Designing a minibinder against a PTS subunit IIB

A phenylalanine on one of the target's helices marks this site, with methionines and an isoleucine close by and polar loops beyond. The target is the PTS system mannose/fructose/N-acetylgalactosamine-transporter subunit IIB from Lactobacillales, and the binder has 80 residues. Nothing here is measured: structures and effects on binding are all computed.

Target sequence: MNVKLIRIDYRLIHGQVVTKWVKQKNINHIIVINNELASDSFMSDIYEMAAPSEVSVDILHVDQAIANKDDLGDGNILIILKDVKTAYDLINNGFNIEELQIGGLGGENDSVTILPGISVSQNDINLLEEIKNSCKRIYFNTLPSEPVMEIDDVINKYNKNRK

Starting binder: MKLIELNEEEKELYEKLREIVENEDEEELEEFMKEVGAKEFKKLFAYLIQYGDEEGPDENDEDFDKKIQKYEKIVKKLSQ

A model of the two together, with the target as the first chain:
Amino acid sequence: MNVKLIRIDYRLIHGQVVTKWVKQKNINHIIVINNELASDSFMSDIYEMAAPSEVSVDILHVDQAIANKDDLGDGNILIILKDVKTAYDLINNGFNIEELQIGGLGGENDSVTILPGISVSQNDINLLEEIKNSCKRIYFNTLPSEPVMEIDDVINKYNKNRK
Amino acid sequence: MKLIELNEEEKELYEKLREIVENEDEEELEEFMKEVGAKEFKKLFAYLIQYGDEEGPDENDEDFDKKIQKYEKIVKKLSQ
């Protein structure tokens, strides 16, 4: 098992954003961890089709991912989560996350836009503060060609711009 | 890397789907899904997710991305 990237993106598998990370990290296996999607075979089929055809896709419930945390499959793995809450739940149940990338958050009415496509809510900040010492690194990055922001800079930007 | 390819008939259906999503017409989405059938709809919606930012409005159009996410919930409701 070779997990190359763990990414939060509220759009899950989408557009060239995912395909660029797939190329950059030489990914051949995508694992989506999301309870709602894993329970929806119609939408799961759609997301599986949205990945490049040579990339295998598995869509798991959170409990399935925790139960199989040491053997998620073969190849170069990209793990995609929809939100910070899922990362929080995984960490609190023994799923090791050394580096966490945040590439997309849709935001809410009180959110602060940190980068294009990444709008961070107070709830997101609260959860990130609870997990940031459990990860060696949490960083924000939309595309491989775009600038990176580290978690502490994002928290500072949020606190300066929050309502 | 092999992405979804649409034939000419499917491209026309895709343009209709994009208009439905852009106009936020939930009733028309339901009618479209029933008219084209589940298999073709899945392919077209997957294509929308795969290429939407590139062929639609400005790729910084967060509004269009949120429309797609809203319609994901509607599709779930219609598909059971």

At the start, the binder's third and fourth helices flank the target's F42, M43 and I46, and its N-terminal loop runs along the target's P52 to E54. All mutations are in the binder. They come in sets, so explanations are inferences.

1. What does K2M/K42V/K66T do to the starting design? Result: Predicted affinity falls. In the third helix, V42 keeps the lysine's nonpolar contacts and adds the target's M49, but cannot form its salt bridge with the target's D45. T66 gives up a hydrogen bond to the target's G106 backbone, while M2 preserves the existing backbone bonds. The lost polar links may outweigh the added packing.

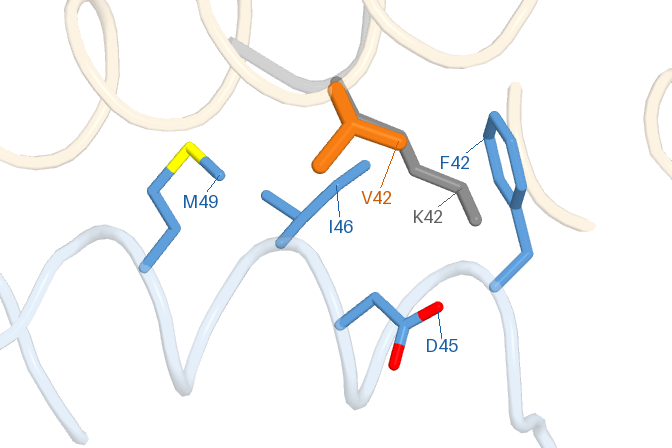
K42V beside the target's F42, D45, I46 and M49, with the old side chain gray, the new one orange and target residues blue. Throughout, dashed lines are the polar contacts of just the one model drawn; the text goes by what most predictions agree on, which may be fewer bonds.

2. How does M1R/D53E/S79F compare with the starting design? Result: It is expected to reduce affinity sharply. At the N-terminus, methionine rests against the target's T19, V22, P52 and E54, whereas arginine retains only V22 and P52. A charge probably suits this largely nonpolar patch poorly. E53 stays marginal, and F79 meets the target's F42 as serine does.

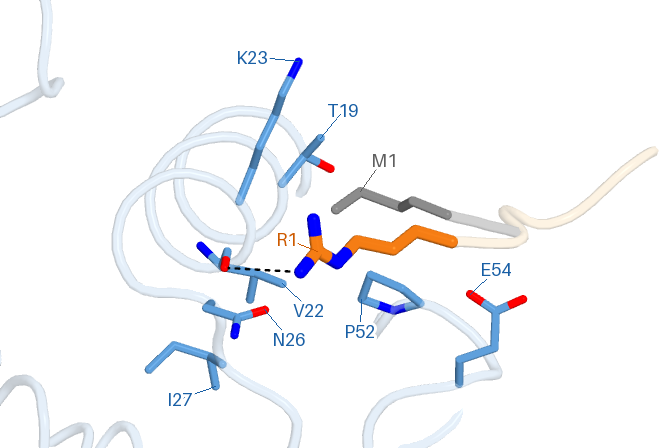
M1R near the target's T19, V22, P52 and E54.

3. What follows from F41M/K42E/F45Y, all in the third helix? Result: The variant is expected to reduce affinity. E42 puts a negative charge beside the target's D45, turning a salt bridge into likely repulsion. M41 loses hold of the target's F42, and Y45 touches the target's I46 but no longer M43.

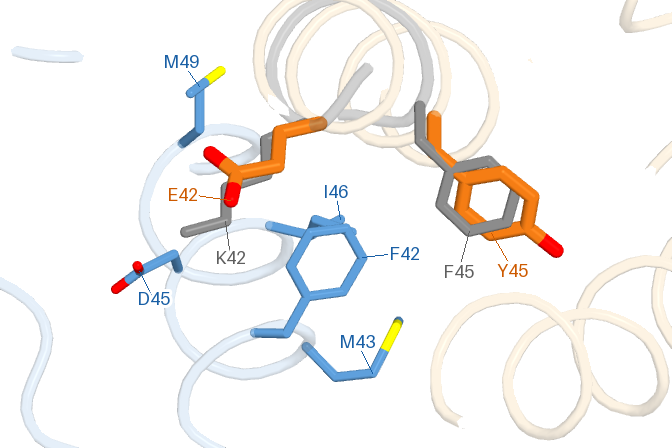
K42E and F45Y beside the target's F42, M43, D45 and I46.

4. How does M1L/I49L/K76M fare? Result: Predicted affinity rises, and this becomes the best design so far. In the fourth helix, M76 trades a salt bridge with the target's E36 for broader packing that takes in L37 and M43. L1 reaches the target's K23 in place of E54, and L49 stays against the target's Y47 and A50 while leaving H14. A closer nonpolar fit is plausible, though no single mutation can take the credit.

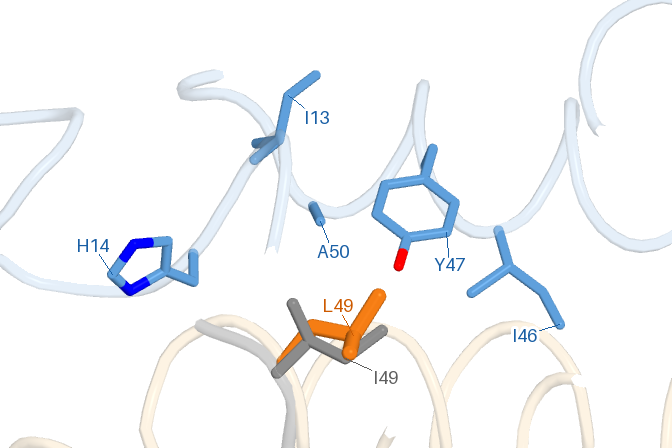
I49L among the target's H14, I46, Y47 and A50.

5. With those mutations carried forward, what does F41Y/V75M/M76N do? Result: Predicted affinity falls steeply. Short, polar N76 keeps only the target's D40, losing E36, L37 and M43. Its neighbour M75 also loses the target's M43, while Y41 still meets the target's F42. The fourth helix appears to give up much of its nonpolar grip.

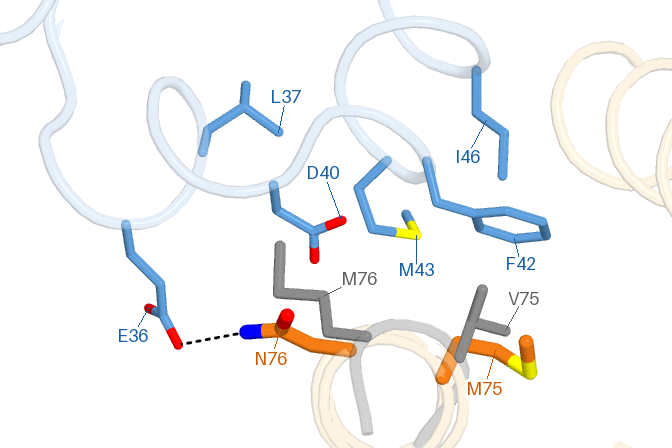
M76N and V75M near the target's L37, D40, F42 and M43.

6. What is the effect of L3Q/P57E/E72T? Result: Predicted affinity is about unchanged, and the variant is set aside. In the fourth helix, T72 keeps the target's M43 but loses the glutamate's hydrogen bond to Y47. Q3 lets go of the target's P52, and loop position 57 has no steady contact either way. The lost contacts seem dispensable, or are offset by small gains elsewhere.

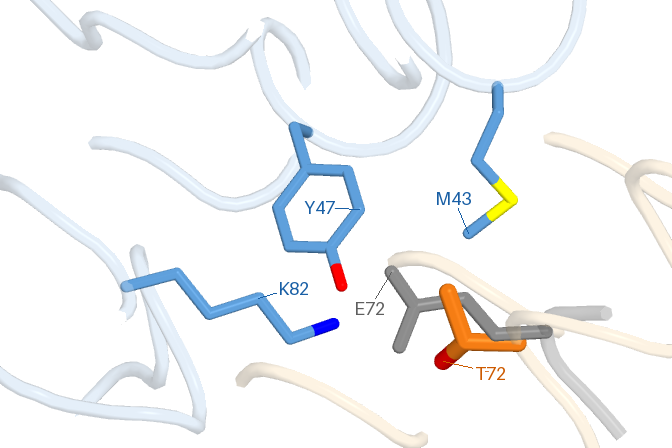
E72T near the target's M43, Y47 and K82.

7. Where does K2G/L49T/E72D leave the design? Result: A large fall in affinity is predicted. G2 loses a backbone bond to the target's E54, and the binder's L1 slips off the target's V22 and P52, perhaps because glycine loosens the loop. T49 offers the target's Y47 and A50 less nonpolar surface, and its backbone bond moves from G15 to R11. D72 preserves the glutamate's contacts.

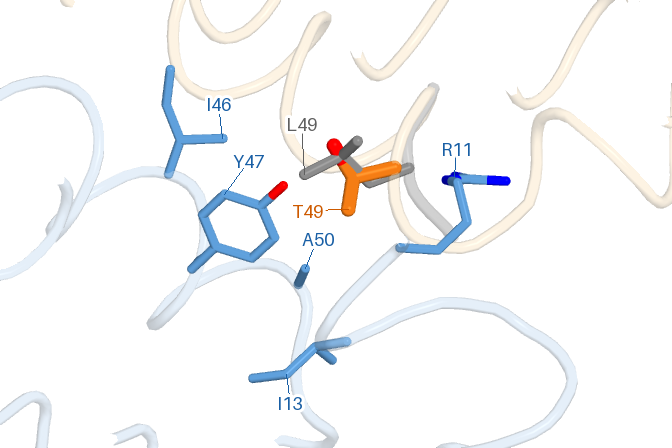
L49T near the target's R11, Y47 and A50.

8. What happens with L1V/L49N/S79A? Result: The set is expected to reduce affinity. N49 keeps the backbone bond to the target's G15 but stops nestling against Y47 and A50, as might be expected of a polar amide. The shorter V1 gains the target's E54 but misses V22 and K23. A79 still touches the target's F42.

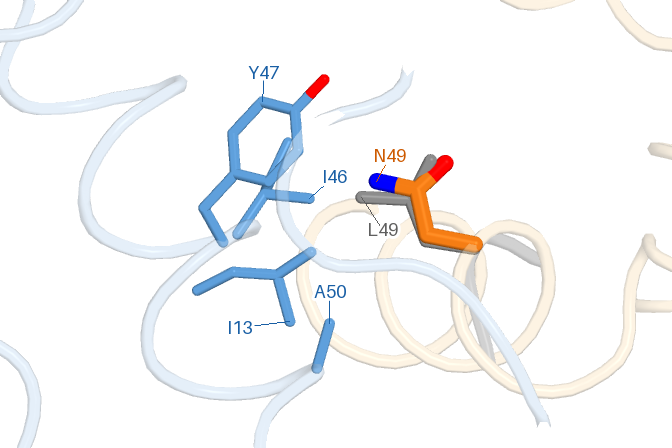
L49N near the target's I46, Y47 and A50.

9. How does L1G/K43S/F45E compare with the best design so far? Result: Predicted affinity drops greatly, and the variant has no reliable modelled position on the target. The mutations remove side chains that cover the target's T19, V22 and P52 (from L1), M49 (from K43) and I46 (from F45). A charge beside I46 is probably costly, but the new contacts are unknown.

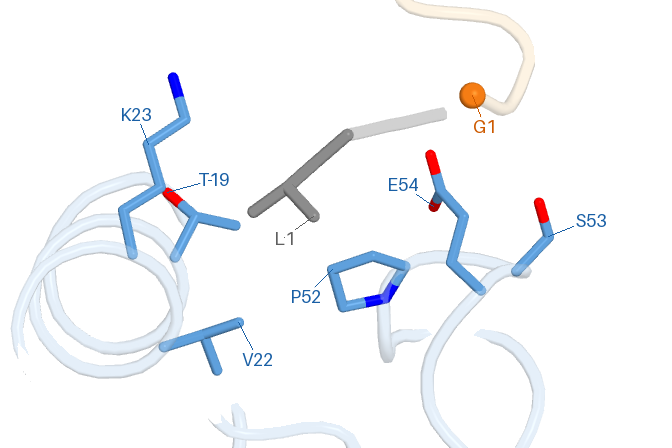
L1G, with the variant laid onto the earlier design's pose, near the target's T19, V22, K23 and P52.

10. What does L3V/L49F/D65T bring? Result: Predicted affinity falls. F49 touches more of the target, adding H14, M43 and I46, but in the fourth helix T65 loses the aspartate's salt bridge with the target's R11 and hydrogen bond to Y10. V3 leaves the target's P52, and the binder's K2 loses its backbone bonds. Wider contact at one position does not seem to repay these losses.

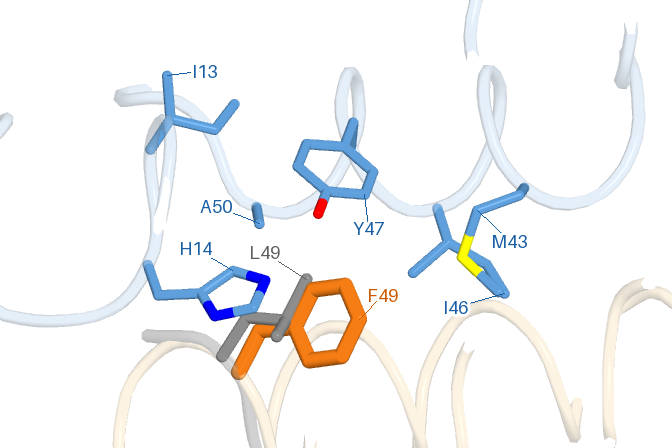
L49F among the target's H14, M43, I46, Y47 and A50.

11. What comes of K2Y/Q50Y/M76G? Result: It is expected to reduce affinity greatly. In the third helix, Y50 exchanges glutamine's hydrogen bonds to the backbone of the target's M49 and A50 for one to T19. G76 has no side chain to cover the target's L37 and M43, and Y2 loses the backbone bond to the target's E54. Any of these could contribute.

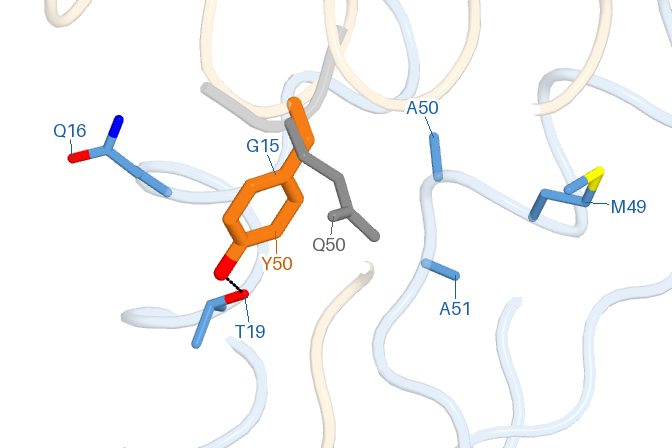
Q50Y near the target's G15, T19, M49 and A50.

12. How does K2H/K11E/S79T perform? Result: It is expected to enhance affinity and becomes the best design so far. H2 keeps the backbone bonds to the target's S53 and E54 and adds a side-chain hydrogen bond and packing with E54, the clearest candidate for the gain. T79 meets the target's F42 as serine does. Position 11, in the first helix, has no steady target contact before or after.

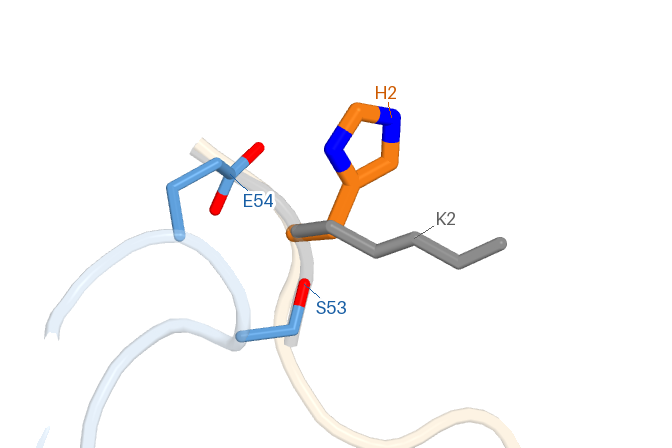
K2H beside the target's S53 and E54.

13. Building on that design, what does R18L/E62D/D65Y do? Result: Predicted affinity holds roughly level, and the mutations are not kept. Y65 gives up the salt bridge with the target's R11 but still lies against it, and hydrogen-bonds to H14. D62 supplies the bond to the target's Y10 that D65 otherwise makes, so the pair may compensate for what is lost. L18, like the arginine, makes no lasting contact.

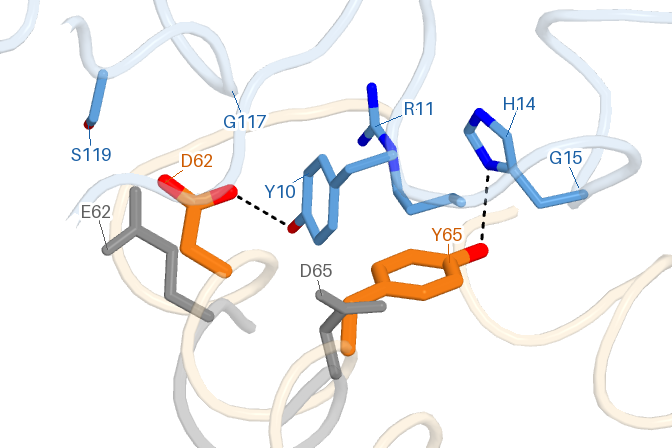
D65Y and E62D near the target's Y10, R11 and H14.

14. What is the outcome of A46G/E54D/M76F? Result: Lower affinity is predicted. F76 keeps only the target's D40, suggesting that a rigid ring cannot follow methionine toward L37 and M43. In the third helix, G46 lacks the methyl group that fits against the target's I46, M49 and A50. The binder's shorter D54 no longer hydrogen-bonds to the target's Q16.

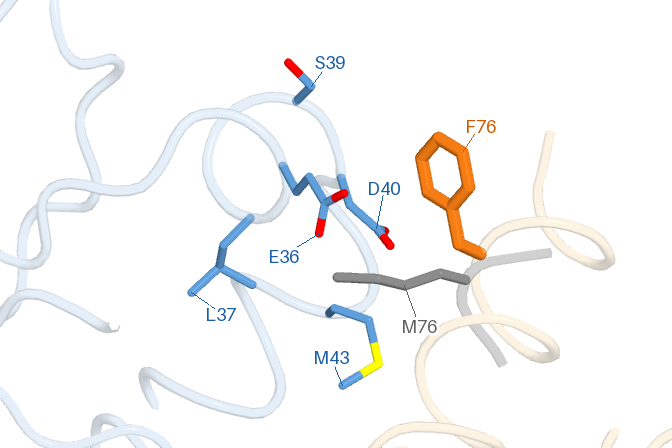
M76F near the target's E36, L37, D40 and M43.

15. How does L3E/F41Y/F45Y fare? Result: Predicted affinity falls a long way. E3 gains hydrogen bonds to the target's S53 but sits near the like-charged E54, and the binder's L1 loses the target's V22, K23 and P52. Repulsion may displace the loop. Both tyrosines keep the phenylalanines' partners, so the contacts do not reveal any cost of their hydroxyls.

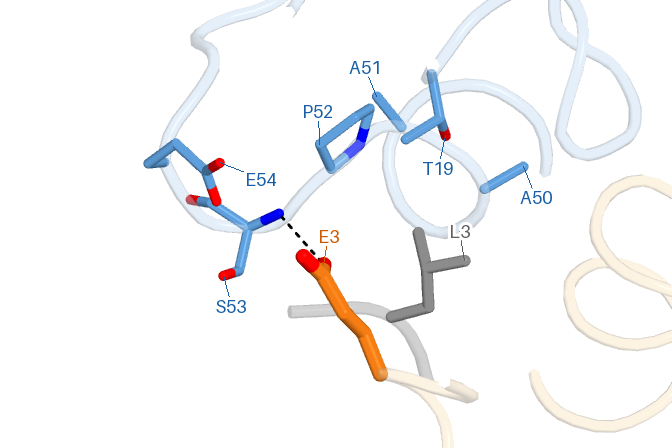
L3E near the target's P52, S53 and E54.

16. What does K42A/A46L/E54L change? Result: A steep loss of affinity is predicted, and the model cannot place the binder with confidence. A42 cannot form the salt bridge with the target's D45, nor can L54 make the side-chain hydrogen bond to the target's Q16. Leucine may also be too bulky for the space that alanine fills beside the target's I46, M49 and A50.

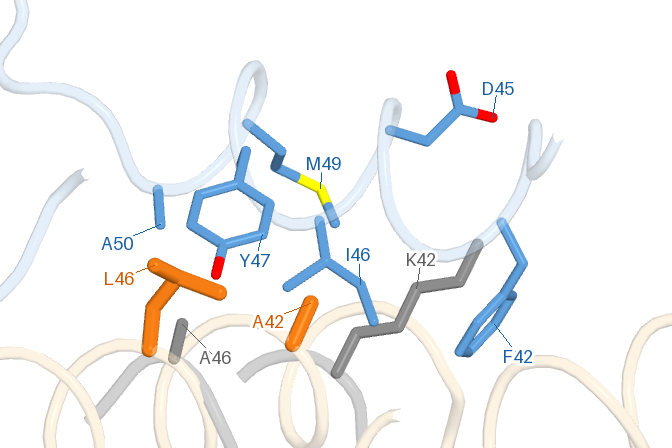
K42A and A46L near the target's D45, I46, M49 and A50.

17. What results from A38G/F45V/Q50H, all in the third helix? Result: The variant is expected to reduce affinity markedly. G38 loses the target's F42, and V45 meets the target's I46 with a smaller side chain. H50 abandons the bonds to the backbone of the target's M49 and A50 for bonds to I13 and G15. The binder's A46 and L49 both lose the target's A50, suggesting that the helix shifts.

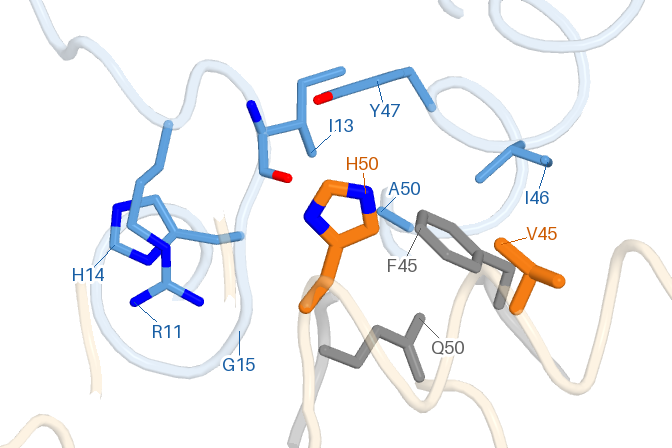
Q50H and F45V near the target's I13, H14, I46 and A50.

The best design overall is variant 12, which carries M1L/K2H/K11E/I49L/K76M/S79T. Its predicted affinity exceeds that of the start, and its interface is modelled with confidence.

Final binder: LHLIELNEEEEELYEKLREIVENEDEEELEEFMKEVGAKEFKKLFAYLLQYGDEEGPDENDEDFDKKIQKYEKIVMKLTQ

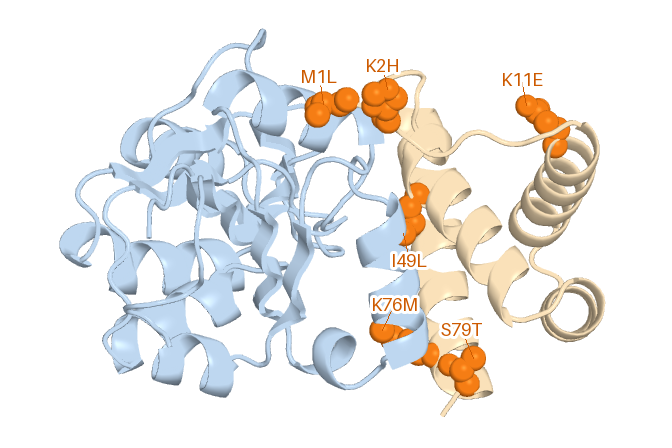
The final complex, with the target pale blue, the binder pale orange and the side chains that differ from the start as orange spheres.

What does this target want from a binder? The predictions favor nonpolar cover for the target's helix from F42 to A50: phenylalanines at binder positions 41 and 45, small alanines at 38 and 46, leucine at 49, valine at 75 and a flexible methionine at 76. At the binder's N-terminus, they favor leucine at 1 against the target's V22 and P52, and histidine at 2 beside the target's S53 and E54.

Among polar contacts, they favor lysine at binder position 42 for the target's D45, glutamine at 50 for the target's M49 and A50 backbone, and glutamate at 54 for the target's Q16. Aspartate at 65 suits the target's Y10 and R11, although tyrosine with aspartate at 62 appears to serve about as well. The predictions argue against acids near the target's D45 or E54, glycine at contact positions, bulk at binder position 46, and polar replacements at 1, 45 and 49 or a short one at 76. Since no mutation is tested alone, each preference remains an inference.